User: An isoleucine sits one step from the end of my target's chain, just past a helix, in the site my nanobody is modelled against. The target is a DUF86 domain-containing protein.

Target sequence: MNEDRLLAVIADMSESIEQLKQCRIILESKEEDETSIFITYGLKQLFVESFITVEDFTSIMLKELKRFKIGIDMRQGLSILLENHIIDERQNDFLNAARLLRNRISHRYKEPSREELMAFVKNQEDSFDEILTVMKRQLIK

Starting nanobody: QLQLVESGGGLVQAGGSMRLSCAASRNDNIFQGGWHRQAPGKQRELVAKIQGTTTDYADSVKGRFTISRDNTKNTVYLQMNSLKVEDTAVYYCAAYSDDDNRLYWGQGTQVTVSS

How do they meet?

Expert: Every structure and outcome here is a computer prediction, not a measurement. Numbering runs sequentially along each chain, with no antibody scheme.

That isoleucine, target Ile140, touches binder Gln32, Lys49 and Leu103. Binder Phe31, Gln51, Tyr96 and Asp98 meet the preceding helix, which carries target Lys136 and Arg137, while the nanobody's framework residues His36 and Leu46 meet the target's terminal Lys141. Each candidate is compared with the template, meaning the best design so far.

User: I only have budget for edits that improve binding. Does Phe31His qualify?

Expert: It doesn't; predicted binding goes down. Phe31, in CDR1, rests against target Thr133, Lys136 and Arg137. With histidine, the nanobody cannot be placed reliably. A smaller, more polar ring may be a poorer partner for the hydrocarbon stems of lysine and arginine.

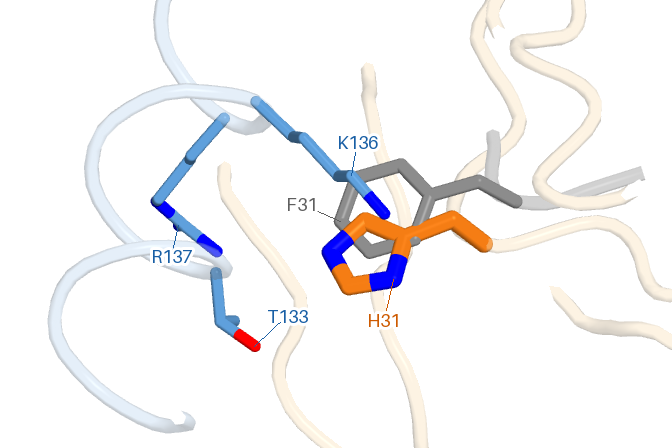
Phe31His, with the old side chain in gray, the new one in orange, and target Thr133, Lys136 and Arg137 in blue. These views use one predicted model apiece and draw its polar contacts as dashes; the description keeps to bonds found in a majority of the models.

User: True or false: the Phe31Tyr candidate binds less tightly than the template.

Expert: True, it is predicted to bind less tightly. Tyrosine keeps the ring and adds only a hydroxyl, yet its placement is uncertain too. Both replacements add polarity, which suggests that this patch prefers a plain hydrophobic ring.

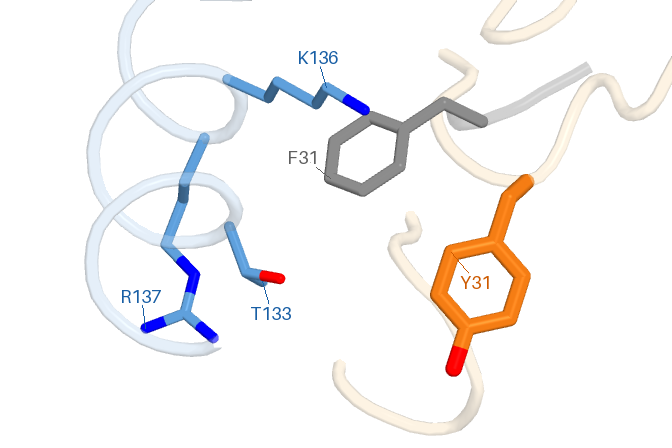
Phe31Tyr beside target Thr133, Lys136 and Arg137.

User: I need a binder at least as good as the template. Does Asn101Trp clear that bar?

Expert: No, its predicted binding falls far short. Asn101, in CDR3, only grazes target Leu7, Ile10 and Ala11. Those hydrophobic neighbours might seem to suit tryptophan, but no dependable complex emerges. Its bulk may be hard to accommodate.

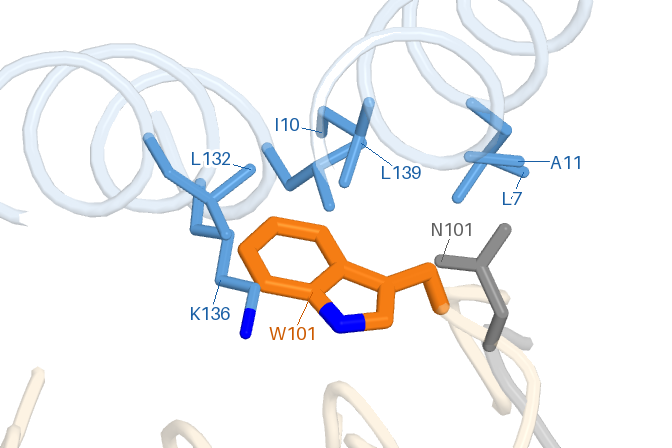
Asn101Trp laid onto the template's pose, with target residues including Leu7, Ile10 and Ala11.

User: My supervisor wants to know: is the Tyr96Val candidate a better binder than the template?

Expert: No, it is modelled as a much poorer one. Tyr96, in CDR3, spans target Leu7, Lys136 and Leu139, linking helices from opposite ends of the chain. Valine gives no trustworthy arrangement; although hydrophobic, it is probably too short to bridge them.

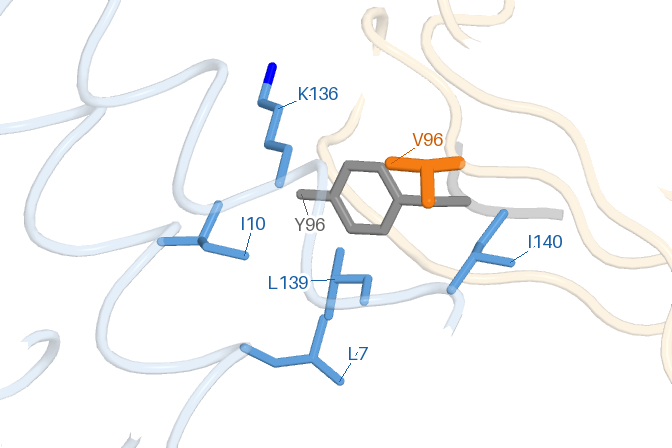
Tyr96Val among target Leu7, Ile10, Lys136, Leu139 and Ile140.

User: Does Leu103Thr earn a place in my budget by improving binding?

Expert: It doesn't; computed binding drops sharply. Leu103, in CDR3, lies against target Glu3 and Ile140, and with threonine the docking becomes uncertain. A shorter, polar side chain plausibly gives up the hydrophobic contact with Ile140.

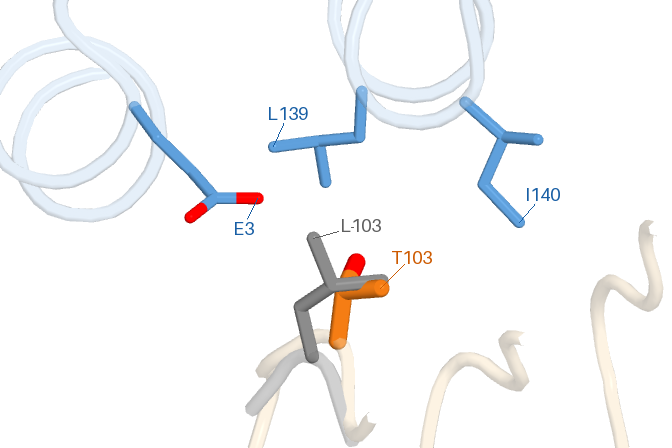
Leu103Thr overlaid on the template's pose, near target Glu3, Leu139 and Ile140.

User: True or false: Gln51Glu weakens binding relative to the template.

Expert: False; predicted binding is tighter. Gln51, in CDR2, hydrogen-bonds to target Arg137. Glutamate has nearly the same shape but a negative charge, and it both lies against that arginine and forms a salt bridge with it. The charge pairing probably outweighs the contact that binder Tyr96 loses with target Leu7. The template now carries Glu51.

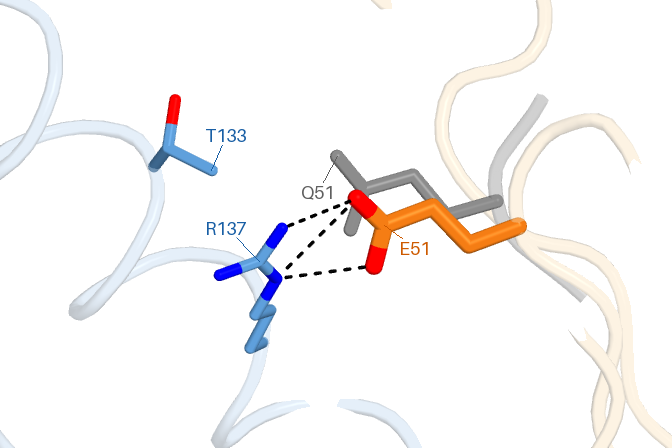
Gln51Glu with target Thr133 and Arg137.

User: Does Tyr96Gln at least match this new template?

Expert: No, it falls far short in the prediction. Tyr96 still leans on target Lys136 and Leu139 here, whereas glutamine leaves the complex unresolved. It reaches farther than valine, but likewise lacks the broad, flat face that seems to matter.

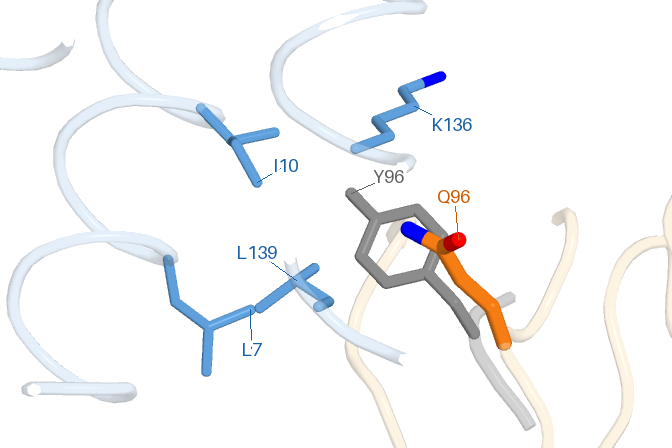
Tyr96Gln laid onto the template's pose, with target Leu7, Ile10, Lys136 and Leu139.

User: My supervisor also asks about Gln32Asn. Is that the better binder?

Expert: No, it is expected to be poorer. Both amides touch target Ile140 from CDR1, and binder Tyr96 regains target Leu7. However, binder Lys49 loses its contact with Ile140, including a hydrogen bond to that residue's backbone. The cost of the shorter side chain therefore looks indirect.

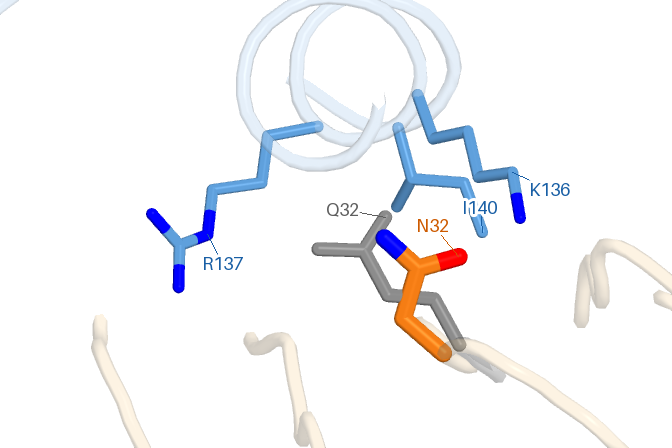
Gln32Asn near target Lys136, Arg137 and Ile140.

User: I can only pay for improvements. Does Gly33Ser qualify?

Expert: It qualifies; predicted binding goes up. This CDR1 position only brushes target Ile140, before and after, so the contacts don't explain the gain. Serine allows less backbone freedom than glycine and might steady the loop. Ser33 joins Glu51 in the template.

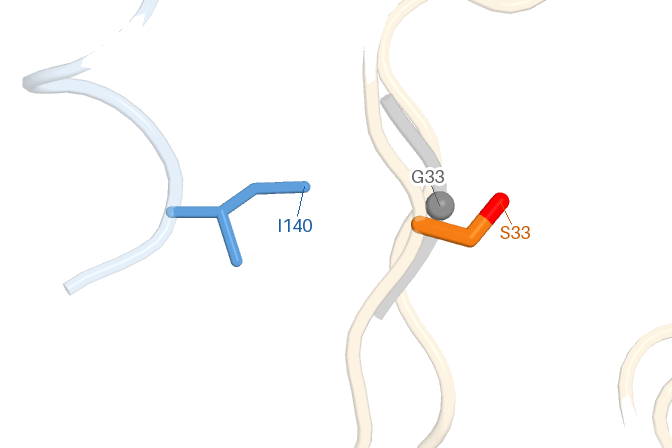
Gly33Ser beside target Ile140.

User: True or false: the Asp98Ala candidate holds the target less tightly than the template does.

Expert: True, its modelled hold is weaker. Asp98, in CDR3, forms a salt bridge with target Lys136, while the small, neutral alanine makes no lasting contact with the target. Losing that charge pair is the likely cost.

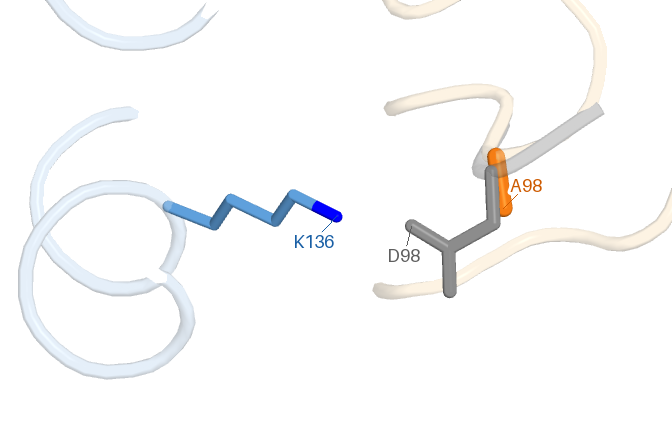
Asp98Ala with target Lys136.

User: Now that the template has changed, does Asn101Trp clear the bar of equalling it?

Expert: No, predicted binding falls short. Asn101 only skims target Leu7, and this time tryptophan does settle against target Ala11 and Ser14. These contacts don't account for the decline, though fitting the large ring may strain CDR3. Added contact need not mean a better interface.

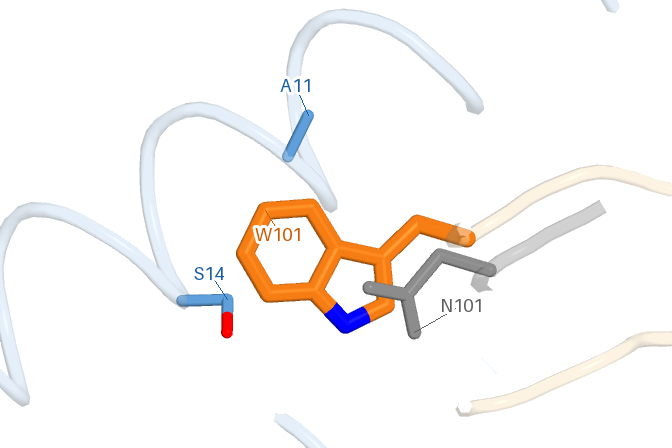
Asn101Trp beside target Ala11 and Ser14.

User: I need to check Lys49Met for my supervisor. Is it better than the template?

Expert: No, it is predicted to be a far poorer binder. Lys49, in CDR2, lies along target Ile140 and hydrogen-bonds to its backbone. Methionine keeps the nonpolar contact but cannot donate that bond, and binder Glu51 also stops resting against target Arg137. Binder His36 gains a bond to the Ile140 backbone, apparently too little to replace what lysine's amino group provides.

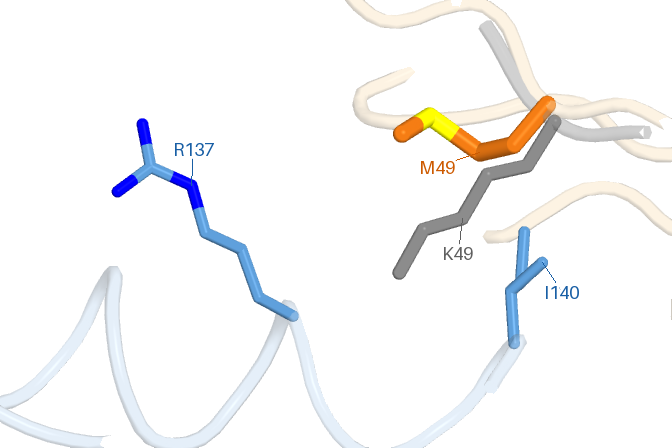
Lys49Met with target Arg137 and Ile140.

User: Does Asp98Glu qualify for a budget reserved for tighter binders?

Expert: It qualifies; computed binding rises greatly. Glutamate keeps the salt bridge to target Lys136, and binder Asn101 gains a hydrogen bond to the backbone of target Leu7. The extra methylene may let the charges pair while CDR3 sits more comfortably. Together with the alanine result, this suggests that both charge and reach count. Glu98 is carried forward with Ser33 and Glu51.

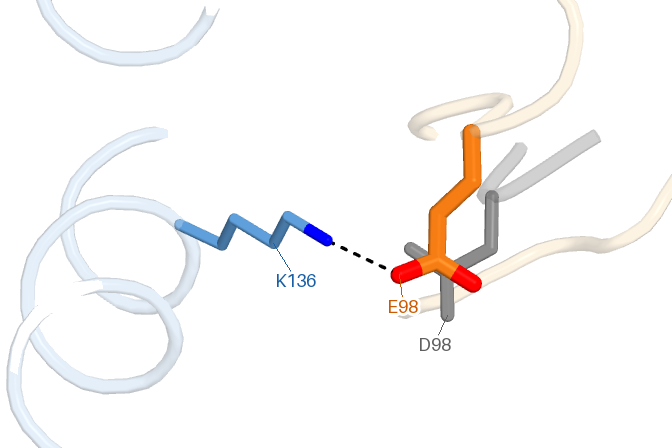
Asp98Glu beside target Lys136.

User: True or false: the Leu103Glu candidate binds less tightly than this template.

Expert: True, and the predicted loss is large. Leu103 sits against target Ile140, and glutamate yields no reliable binding geometry. As with threonine, a polar group replaces a hydrophobic one, the likeliest shared cause. Nearby target Glu3 may also repel the new charge.

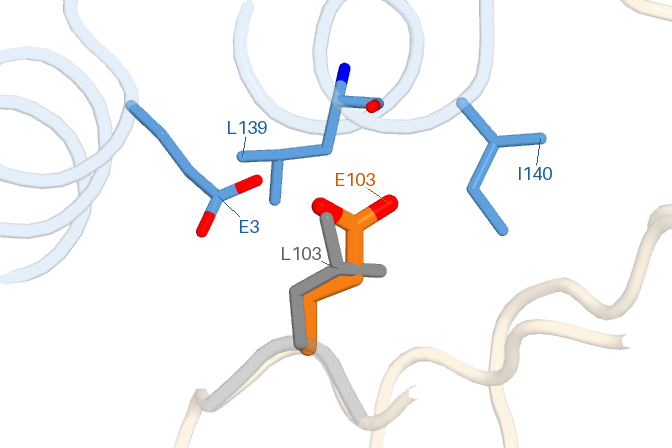
Leu103Glu overlaid on the template's pose, with target Glu3, Leu139 and Ile140.

User: I can't accept anything below the template. Does Gln32Leu pass?

Expert: No, its modelled binding is far below. In this template Gln32 rests on target Arg137. Leucine touches both Arg137 and Ile140, but binder Lys49 again loses its Ile140 contact and backbone hydrogen bond. Since polar asparagine and nonpolar leucine share this effect, glutamine may help keep Lys49 and the target's tail aligned.

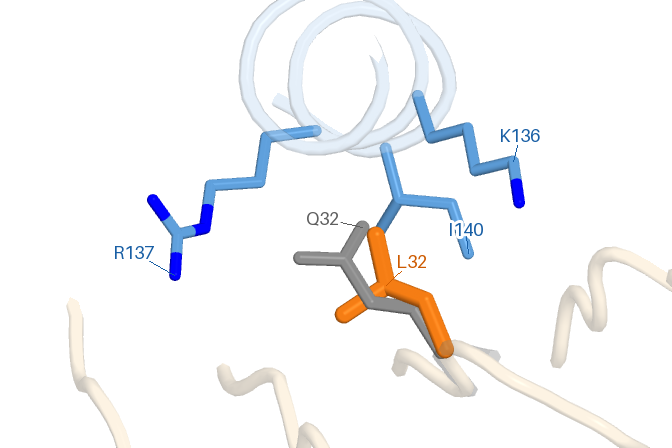
Gln32Leu among target Lys136, Arg137 and Ile140.

User: Can I tell my supervisor that Gly34Leu makes a better binder?

Expert: No, the prediction is a much poorer one. Gly34, in CDR1, makes only glancing contact with target Ile140, and the leucine candidate finds no convincing fit. There may be no room for a large side chain, either at the interface or within the nanobody.

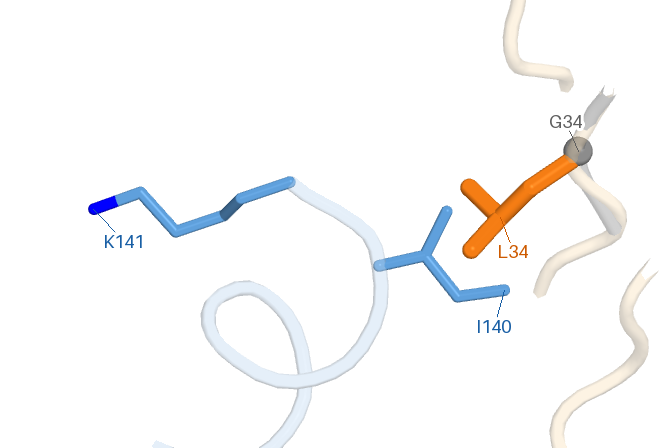
Gly34Leu laid onto the template's pose, near target Ile140 and Lys141.

User: Is Gly52Asp an improvement worth budgeting for?

Expert: It isn't; predicted binding is roughly flat. Neither residue at this CDR2 position keeps hold of the target. Unlike binder Glu51 next door, the new acid has no steady partner, which probably explains why it adds nothing. The template keeps Gly52.

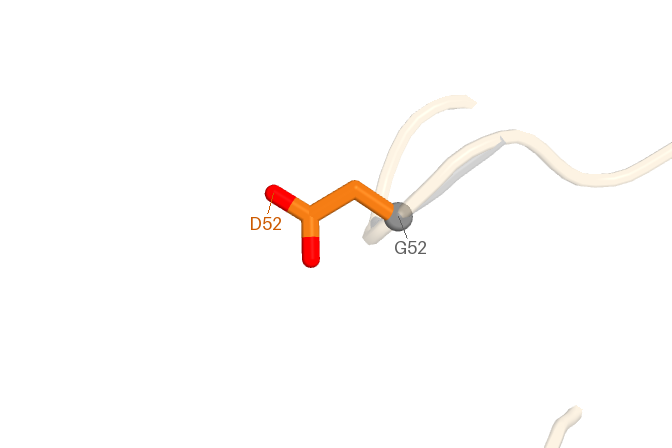
Gly52Asp, with no target residue close enough to draw.

User: True or false: Tyr96Trp loosens binding compared with the template.

Expert: True, expected binding is much weaker. Tyr96 here contacts target Leu7, Lys136 and Leu139, while the tryptophan candidate cannot be positioned with any certainty. With valine and glutamine also faring badly, the site seems to need tyrosine's size and shape, beyond aromatic character alone.

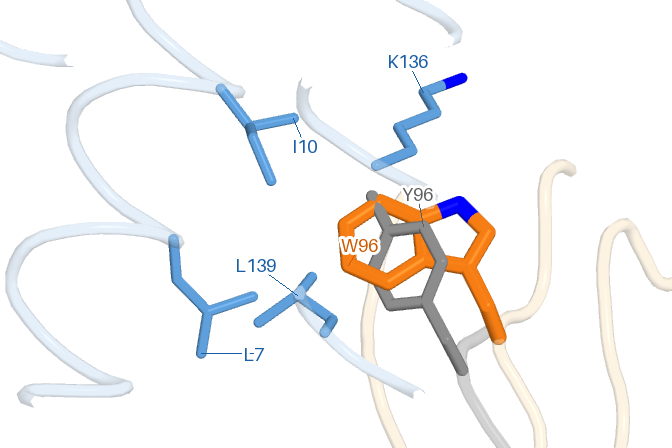
Tyr96Trp among target Leu7, Ile10, Lys136 and Leu139.

User: Which design ranks best overall?

Expert: The one carrying Gly33Ser, Gln51Glu and Asp98Glu. It is predicted to bind far better than the starting nanobody, and its interface is modelled with confidence.

Final sequence: QLQLVESGGGLVQAGGSMRLSCAASRNDNIFQSGWHRQAPGKQRELVAKIEGTTTDYADSVKGRFTISRDNTKNTVYLQMNSLKVEDTAVYYCAAYSEDDNRLYWGQGTQVTVSS

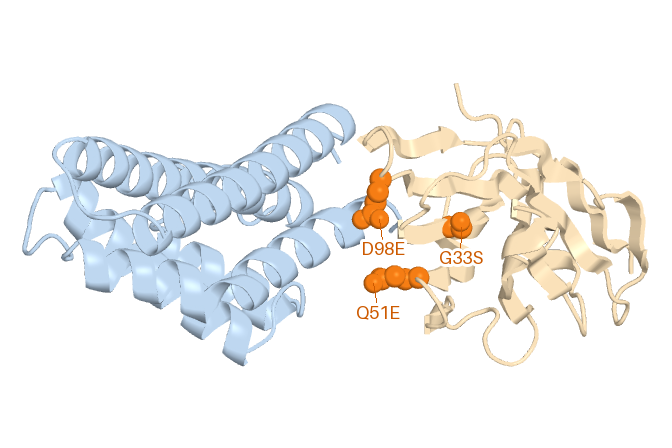
The whole final complex, with the target in pale blue, the binder in pale orange, and the side chains from Gly33Ser, Gln51Glu and Asp98Glu as orange spheres.

User: So what does this target want from a binder?

Expert: The predictions favor acids placed to meet its basic helix: binder Glu51 for target Arg137, and binder Glu98 for target Lys136. They also favor closely fitted hydrophobic surfaces, with binder Phe31 on target Thr133, Lys136 and Arg137, binder Tyr96 across target Leu7, Lys136 and Leu139, and binder Leu103 against target Ile140.

The target's backbone takes hydrogen bonds at Ile140, Lys141 and Leu7, from binder Lys49, His36 and Asn101 respectively. Binder Leu46 also touches Lys141, though no candidate tests it or His36. Within CDR1, the predictions prefer Gln32, apparently as support for Lys49, and Ser33, for reasons the contacts leave open.

On the binder, they argue against added polarity at 31 or 103, bulk at 34 or 101, replacing the tyrosine at 96, removing the acid at 98, and edits that break the bond from Lys49 to the backbone of target Ile140.